The target was a SnoaL-like domain protein from Caballeronia glebae.

Target sequence: MRIRLLILSAFLAFASLKASASTQEDTNTLIQPEQKWIAASNAGDVDTLSAIVDDSYQANTPYGTHSKADMLRPVTGATQSVQNLTVVSSGDRATVSGENVVTVANGVVMRFAFTDSFAMKDGQWRAVNSYVTKQ

Starting minibinder: EDAGAAFAAINSVLREFEGRPGVTLREILEAVNERFRARNIPPFSEDEIEAAERAFEAEGNRSPEEKTRSILRAMLAAALLR

In silico complex, binder last:
Amino acid sequence: MRIRLLILSAFLAFASLKASASTQEDTNTLIQPEQKWIAASNAGDVDTLSAIVDDSYQANTPYGTHSKADMLRPVTGATQSVQNLTVVSSGDRATVSGENVVTVANGVVMRFAFTDSFAMKDGQWRAVNSYVTKQ
Amino acid sequence: EDAGAAFAAINSVLREFEGRPGVTLREILEAVNERFRARNIPPFSEDEIEAAERAFEAEGNRSPEEKTRSILRAMLAAALLR
């Protein structure tokens, strides 16, 4: 009788660990591509950007719509910092929303609200769209 | 797709003021903002204009025209980083 109770306790603890690991994995899987995107952009790492951003990518900004090729062009003298990230996912789709604080080397600071849309493609989250507003 | 409207607005203002004596960076930024408003593009804010003026005054090595072009292009490039 005691041996059966110990087996049940081990099953419950194992189930709890699985749930926690799954939640943490989902969060890391979506926040990490977003942060890796910003770090790669700041570093001019075109190869990393190209791997995160899908070929169908389109940014809808108040200054116009632009493509993956436009986004991959190197920009120097500005640094991006994202904050207040919120992740929403459902099935093979997800969004990451937040604020992008852009510091230009000349001292100008510009603030943008964004929503980045990701799709699951070949086992990877790929950025497919950005919607941007100016703060 | 095409961020050309913002670039076209800036370049149009720079061509209009080319060679005019006594034009300030603020006058150029205000003319750009007028073009932006006409196209429903968000204007540069007062805080951004004031920071751009500080950057203009801090640099002594380039002509006023070169400084103005550099500042405007840097601001728009930063706005398009997404």
């Amino acid at each position: 009788m005691r041996i059966r109770l110990l087996i049940l306790s081990a099953f419950l603890a194992f189930a709890s660990l699985k749930a926690s690991a799954s939640t943490q994995e989902d969060t890391n899987t979506l926040i990490q591509p977003e942060q890796k995107w910003i770090a790669a952009s700041n570093a001019g790492d075109v190869d990393t950007l190209s791997a995160i951003v899908d070929d169908s990518y389109q940014a809808n900004t108040p200054y116009g719509t632009h493509s993956k090729a436009d986004m991959l062009r190197p920009v120097t003298g500005a640094t991006q910092s994202v904050q207040n990230l919120t992740v929403v996912s459902s099935g093979d789709r997800a969004t990451v929303s937040g604020e992008n604080v852009v510091t230009v080397a000349n001292g100008v600071v510009m603030r943008f609200a964004f929503t980045d849309s990701f799709a699951m493609k070949d086992g990877q989250w790929r950025a497919v769209n950005s919607y941007v507003t100016k703060q | 797709e095409d961020a050309g409207a913002a670039f076209a607005a800036i370049n149009s203002v720079l061509r209009e003021f080319e060679g005019r004596p006594g034009v300030t960076l603020r006058e150029i930024l205000e003319a750009v903002n007028e073009r932006f408003r006409a196209r429903n593009i968000p204007p540069f804010s007062e805080d951004e204009i004031e920071a751009a003026e500080r950057a203009f005054e801090a640099e002594g090595n380039r002509s006023p025209e070169e400084k103005t072009r550099s500042i405007l292009r840097a601001m728009l490039a930063a706005a398009l980083l997404r």

All structures and binding changes described here were predicted by computation, and none was observed in an experiment.

The first variant made three mutations in the starting binder: I41L, I71R and L80V. Binder Ile41 and Leu80 both rested on target Tyr63, while binder Ile71 only grazed target Asn106. The set was predicted to destabilize the complex greatly. The new Leu41 and Val80 still met the tyrosine and backbone hydrogen bonds were added, but binder Pro42 lost target Lys134 and binder Met75 lost target Val108. The lost packing may have outweighed the new bonds, and the starting sequence remained the working design.

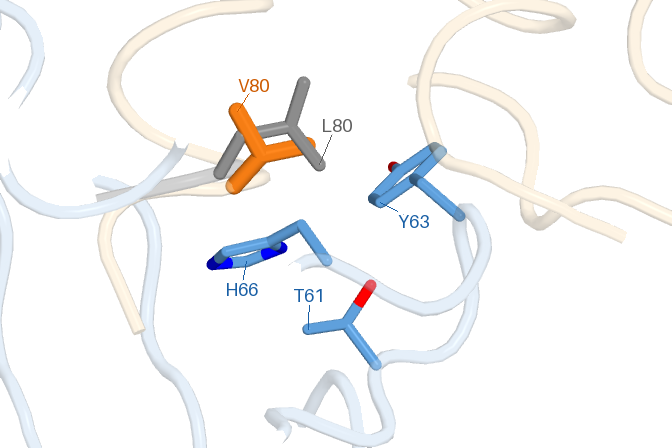
L80V beside target Thr61, Tyr63 and His66, with the old side chain in gray, the new one in orange and target residues in blue. These views use one predicted model apiece and draw its polar contacts as dashes; the text goes by what most predictions agree on, which may be fewer bonds.

A55E and L81V changed a helical alanine lying against target Asn106 and a leucine touching target Val75 and Gln80. This pair was predicted to destabilize the complex. Both new side chains kept the same partners, so the contacts did not explain the loss.

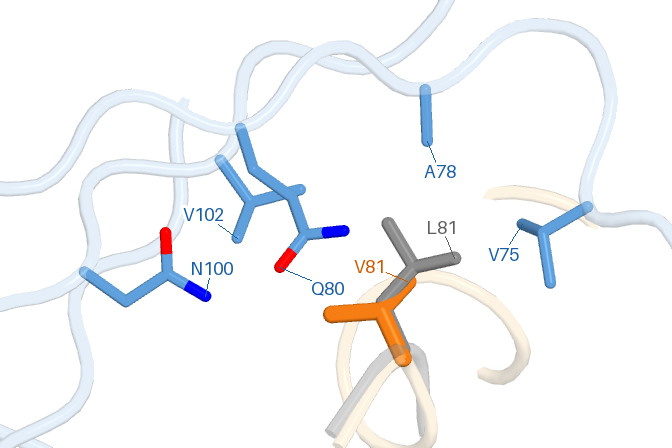
L81V among target Val75, Gln80 and Val102.

The next variant combined E1W, D2N and P42V. The binder's first two residues only brushed target Asp70, Gly64 and Thr65, whereas its loop residue Pro42 sat against target Pro62 and Lys134. A large destabilization was predicted. Binder Val42 kept target Pro62 and formed a backbone hydrogen bond with it, but no longer reached the lysine, and the N-terminus stayed loosely attached. Proline restricts the backbone, so its removal may also have loosened the loop.

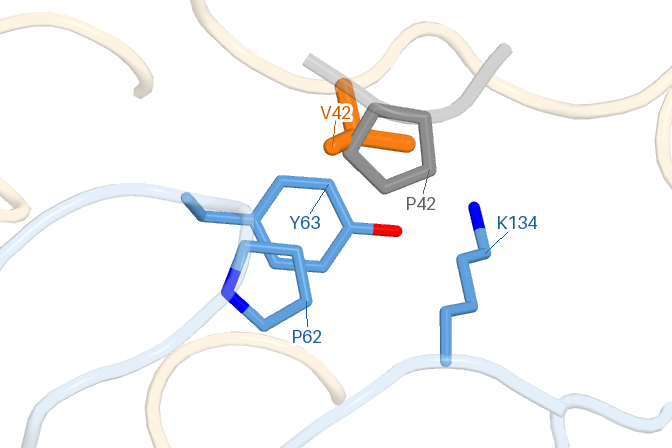
P42V next to target Pro62, Tyr63 and Lys134.

A3V and L80V altered an alanine that skimmed target Tyr63, Gly64 and Thr65, and the leucine that leaned on the same tyrosine. Together they were predicted to destabilize the complex. Binder Val3 made only glancing contact, and binder Val80 exchanged its tyrosine packing for a backbone hydrogen bond to target His66. Valine is less comfortable in a helix than leucine, which could have contributed in both variants carrying L80V.

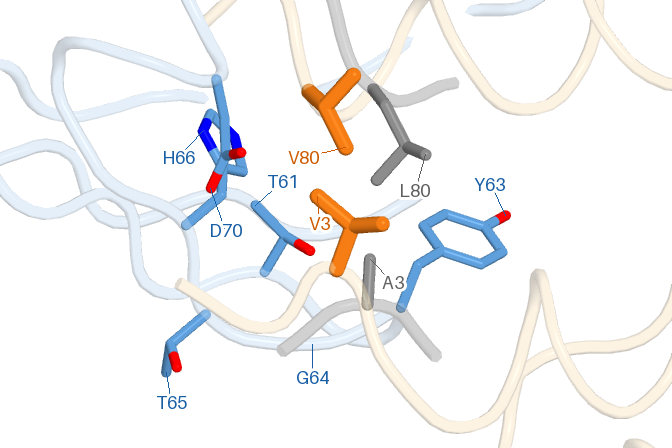
L80V and A3V near target Tyr63, Gly64, Thr65 and His66.

D2E lengthened an aspartate in faint contact with target Gly64 and Thr65, and F44L replaced a loop phenylalanine lying on target Met110. The prediction was a less stable complex. Binder Glu2 remained peripheral, while binder Leu44 had no lasting partner. Although binder Met75 picked up the target methionine, that apparently did not make up for the aromatic ring.

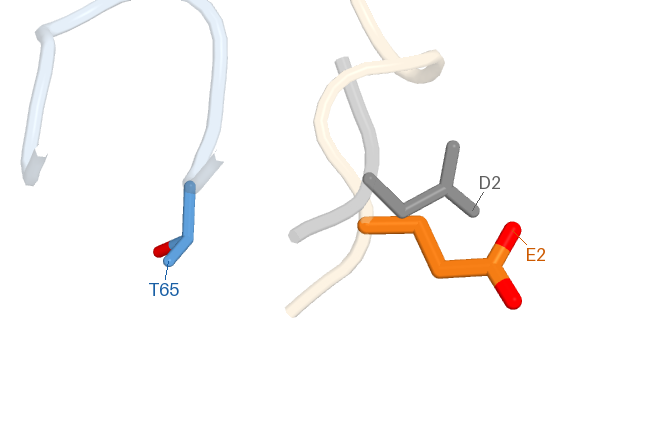
D2E alongside target Thr65.

E1M, F36A and R82T came together. Binder Glu1 and Phe36 hardly met the target, but the C-terminal Arg82 formed salt bridges with target Glu34 and Asp116 and lay against target Trp37, Phe114, Ser130 and Val132. These mutations were predicted to destabilize the complex severely. Binder Thr82 touched only target Phe112 and Val132, and the other two positions lost contact. Shrinking the well-connected terminal residue was a likely cause, though losing Phe36 could also have weakened the binder's fold.

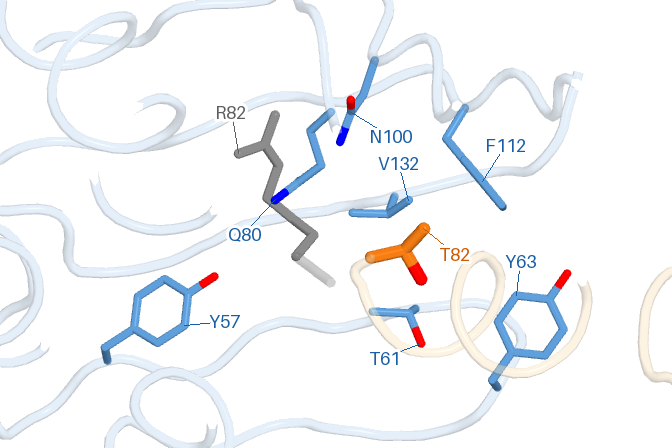
R82T with target Thr61, Tyr63, Asn100, Phe112 and Val132.

F44L appeared again, now with E48D. Binder Phe44 and Glu48 both contacted target Met110, and the glutamate also lay along target Val108 and paired with target Lys134. The complex was predicted to be much less stable. Binder Asp48 preserved the salt bridge, but both mutated positions lost their hydrophobic packing, and binder Ala51 left target Val108. This suggested that glutamate's extra methylene mattered in addition to its charge.

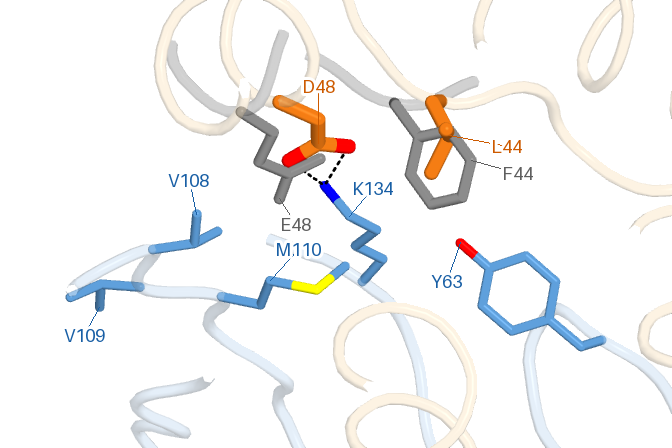
E48D and F44L facing target Tyr63, Val108, Met110 and Lys134.

E1K and R82Y changed the two ends of the binder, where Glu1 grazed target Asp70 and Arg82 held its salt bridges. This variant was predicted to stabilize the complex, and it became the working design. Binder Tyr82 gave up the salt bridges, settled against target Thr61, Tyr63, Phe112 and Val132, and hydrogen-bonded to target Asn100. Binder Lys1 met target His66 and Asp70 and made a backbone hydrogen bond with target Thr65, despite the nearby positive charge of target Arg73. A ring plausibly suited the largely nonpolar site at the C-terminus, but either mutation could have supplied the gain.

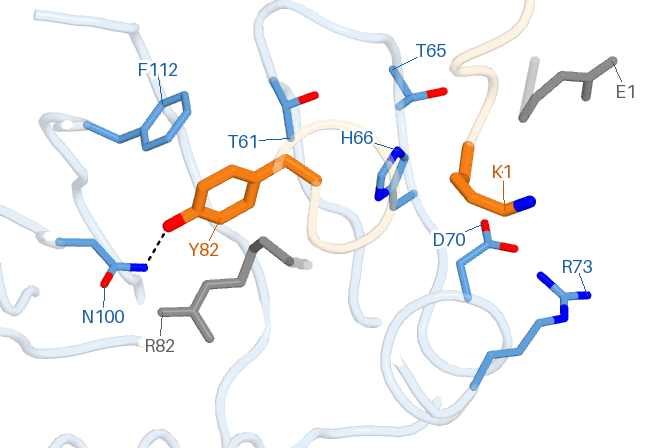
R82Y and E1K with target Thr61, His66, Asp70, Asn100 and Phe112, the old binder superposed on the new pose.

On that background came F44Y, L81V and Y82F. Binder Phe44 lay on target Met110, binder Leu81 now touched target Val75, Ala78, Gln80 and Val102, and binder Tyr82 was bonded to target Asn100. Further stabilization was predicted, and all three mutations were carried forward. Binder Tyr44 kept the methionine contact, which binder Met75 joined, while binder Val81 retained only the glutamine. Binder Phe82 stayed against target Thr61, Phe112 and Val132 without the bond to the asparagine, implying that the ring mattered more than the hydroxyl. No single mutation could be credited.

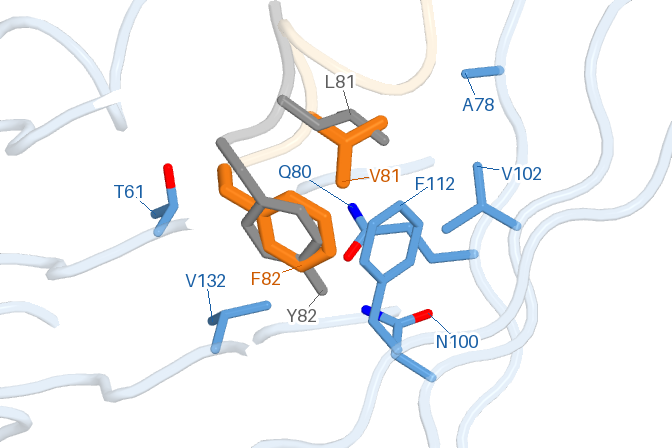
Y82F and L81V amid target Thr61, Gln80, Asn100, Phe112 and Val132.

K1S, A3Y and P42L replaced the lysine on target Asp70, an alanine just reaching target Tyr63 and His66, and the proline against target Pro62 and Lys134. They were predicted to destabilize the complex sharply. The binder could not be placed reliably, leaving its new contacts unknown. As with P42V, a loop deprived of its proline was one possible explanation.

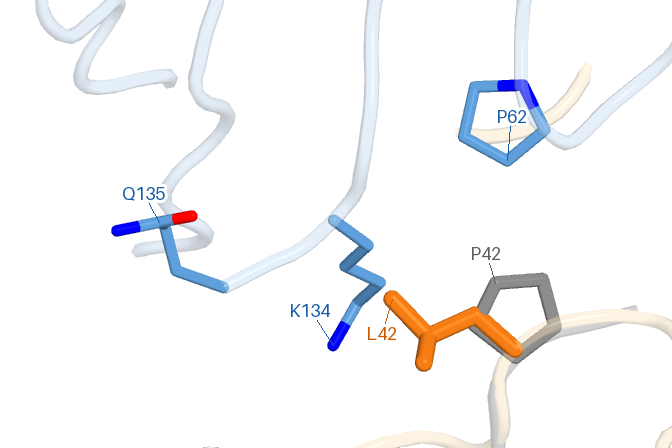
P42L near target Pro62, Lys134 and Gln135, with the variant overlaid on the earlier design's pose.

D2P and A74D followed. In the working design, binder Asp2 made a backbone hydrogen bond to target His66, and binder Ala74, in the fourth helix, touched target Val104. The pair was predicted to stabilize the complex and entered the working design. Binder Pro2 nestled against target His66, Asp70 and Arg73, while binder Asp74 met target Asn106. Proline may have ordered the N-terminus while removing a negative charge near the target aspartate, and the polar asparagine was a reasonable neighbor for the new carboxylate.

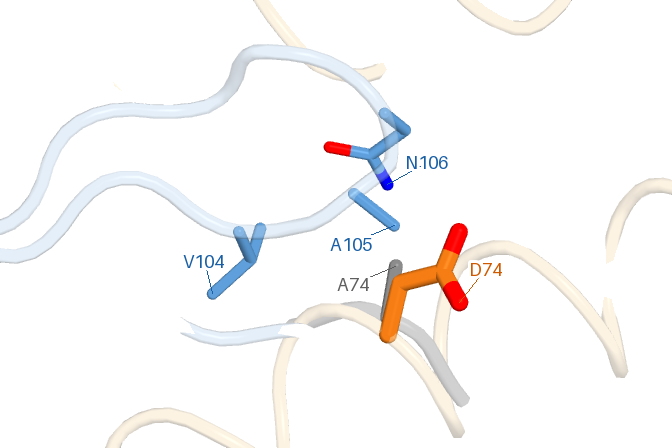
A74D beside target Val104, Ala105 and Asn106.

A78W and A79F put aromatic rings in place of two helical alanines that contacted target Met110 and Tyr63, respectively. The predicted effect was a large loss of stability. Binder Trp78 reached target Tyr63, Val102, Phe112 and Val132, and binder Phe79 stayed on the tyrosine, but binder Pro2, Asp74 and Leu80 each lost packing. The added bulk probably wedged the helix out of its earlier fit.

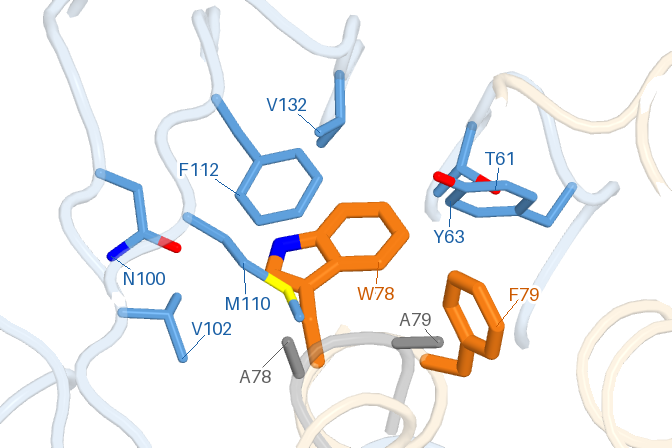
A78W and A79F against target Tyr63, Val102, Met110 and Phe112.

G19K changed a loop glycine with no regular target partner, and E48G removed the side chain spanning target Val108, Met110 and Lys134. This combination was predicted to destabilize the complex greatly, and no dependable binding arrangement emerged. Glycine offers neither packing nor charge and tends to weaken helices, which made E48G the likelier cause.

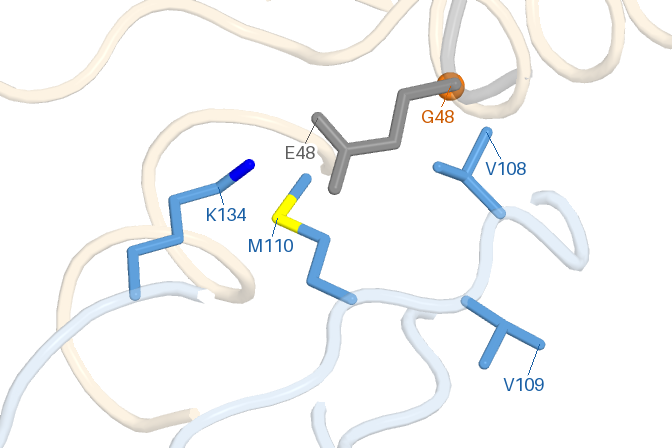
E48G by target Val108, Met110 and Lys134, with the variant placed on the earlier design's pose.

Another variant carried P2Y, A78L and L80I. Binder Pro2 lay among target His66, Asp70 and Arg73, binder Ala78 on target Met110, and binder Leu80 on target Val75. Strong destabilization was predicted. The binder shifted, leaving its Tyr2 and Ile80 without steady partners and its Leu78 only skimming target Phe112. Crowding at position 78 may again have played a part, together with the loss of the proline's contacts.

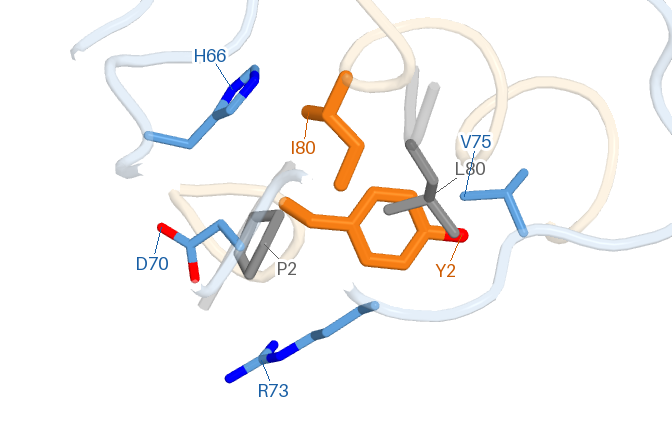
P2Y and L80I with target His66, Asp70, Arg73 and Val75.

A55V and I71M both lay near target Asn106, which binder Ala55 contacted directly and binder Ile71 only faintly. Predicted stability was essentially unchanged, and the working design was retained. Binder Val55 brushed target Asn106 and Gly107, and binder Met71 made no lasting contact. Binder Asp74 lost the asparagine while binder Val81 gained target Val75, so small changes may have balanced out.

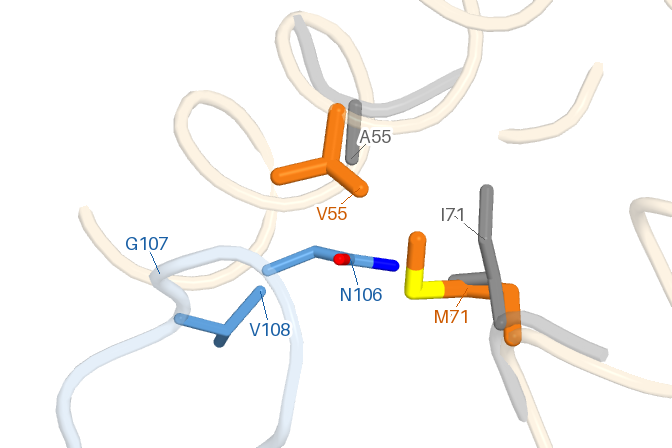
A55V and I71M near target Asn106, Gly107 and Val108.

A51G, D74Q and V81L changed residues resting on target Val108, Asn106 and Gln80, respectively. The three were predicted to destabilize the complex substantially. Binder Gln74 moved to target Val104 and Ala105, hydrogen-bonding to the latter's backbone, and binder Leu81 added target Val75 and Val102. However, binder Gly51 scarcely reached target Val108, binder Glu48 lost it, and binder Pro2 left target His66 and Asp70. The local gains seemed too small to offset those losses.

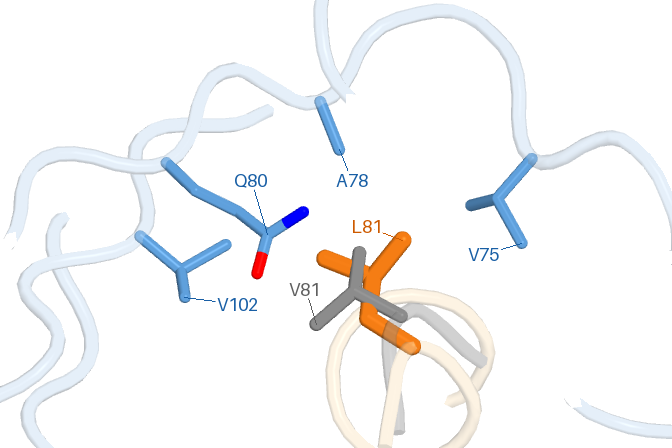
V81L among target Val75, Ala78, Gln80 and Val102.

I41V trimmed the isoleucine on target Tyr63, and A78R replaced the alanine on target Met110. A far less stable complex was predicted. The binder's position was too uncertain to assign contacts, but a long, charged arginine would probably fit poorly against this hydrophobic surface, in keeping with the other enlargements of binder Ala78.

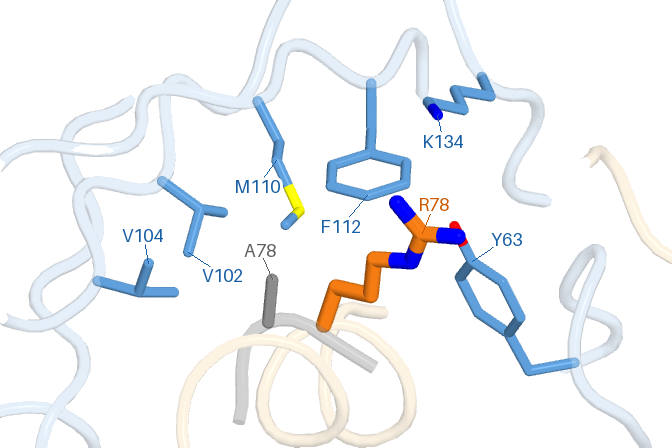
A78R facing target Tyr63, Val102, Met110 and Phe112.

P43E, D74Y and F82G altered a proline at the edge of target Lys134, the aspartate on target Asn106, and the ring seated against target Thr61, Phe112 and Val132. They were predicted to destabilize the complex heavily. Binder Glu43 stayed marginal, and binder Tyr74 spread over target Gly77, Val104, Ala105 and Asn106. Binder Gly82 had only a backbone hydrogen bond to target Asn100, so emptying the aromatic site was probably the main cost.

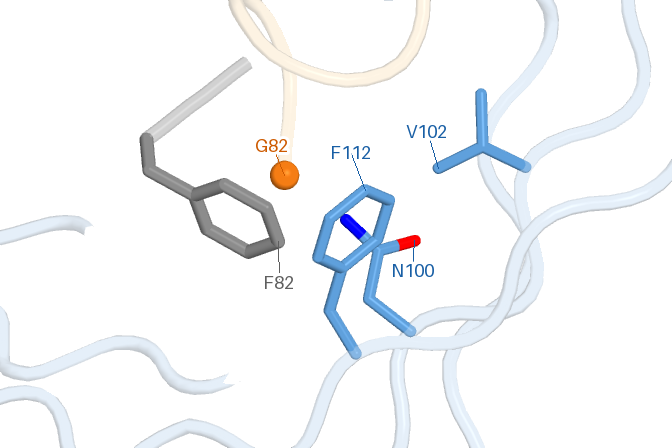
F82G with target Asn100, Val102 and Phe112, the old binder superposed on the new pose.

A3N and D74Q changed an alanine with a backbone hydrogen bond to target His66 and, again, the aspartate beside target Asn106. This pair was predicted to destabilize the complex by a wide margin. Binder Asn3 moved onto target Tyr63, and binder Gln74 once more bonded to the backbone of target Ala105. Meanwhile binder Ala78, Leu80 and Phe82 lost target Met110, Val75 and Thr61, respectively. The new polar contacts may have drawn the fourth helix into a poorer position.

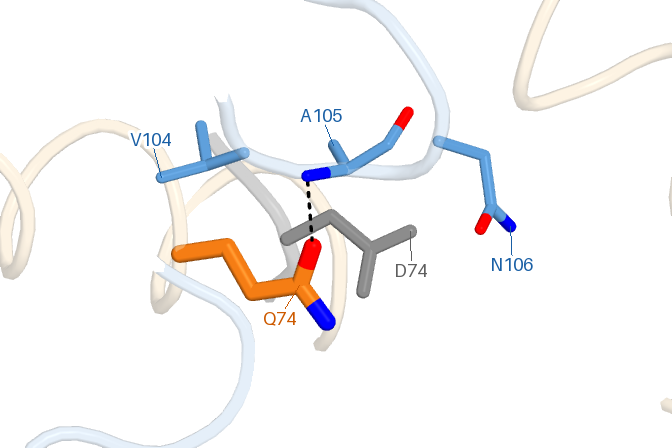
D74Q next to target Val104, Ala105 and Asn106.

The best design overall carried E1K, D2P, F44Y, A74D, L81V and R82F, the last reached by way of tyrosine. It was predicted to form a far more stable complex than the starting binder, with a confidently modelled interface.

Final sequence: KPAGAAFAAINSVLREFEGRPGVTLREILEAVNERFRARNIPPYSEDEIEAAERAFEAEGNRSPEEKTRSILRDMLAAALVF

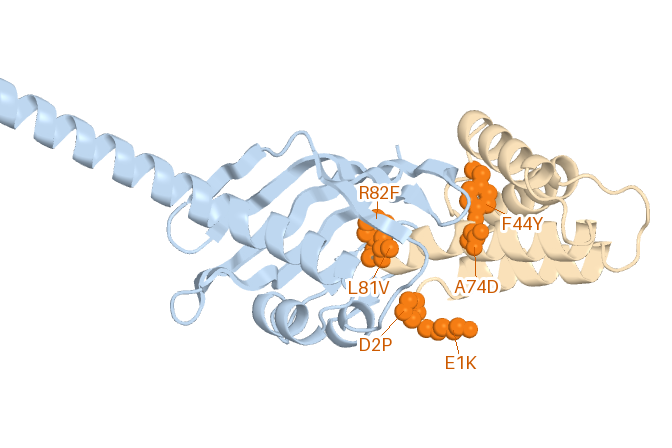
The whole final complex, with the target in pale blue, the binder in pale orange and side chains that differ from the start as orange spheres.

Because mutations always came in groups, the preferences at individual positions remained inferences. The predictions favored an aromatic ring at binder position 82, against target Thr61, Phe112 and Val132. They also favored covering target Val108 and Met110, using an aromatic residue at binder position 44, alanines at 51 and 78, methionine at 75, and a glutamate at 48 long enough to pack there while pairing with target Lys134. Prolines suited binder position 2, beside target His66, Asp70 and Arg73, and position 42, beside target Pro62. Binder Ile41 and Ala79 on target Tyr63, binder Leu80 on target Val75 and the short binder Asp74 by target Asn106 rounded out the interface, while binder positions 55 and 71 tolerated modest nonpolar substitutions.

The predictions argued against small residues at binder position 82, shorter ones at 48, leucine at 44, glycine in the third helix, bulky side chains at 78, glutamine or tyrosine at 74, valine or isoleucine at 80, and replacement of either Pro2 or Pro42. Larger side chains often found new partners, but those variants generally lost predicted stability when established packing was given up elsewhere.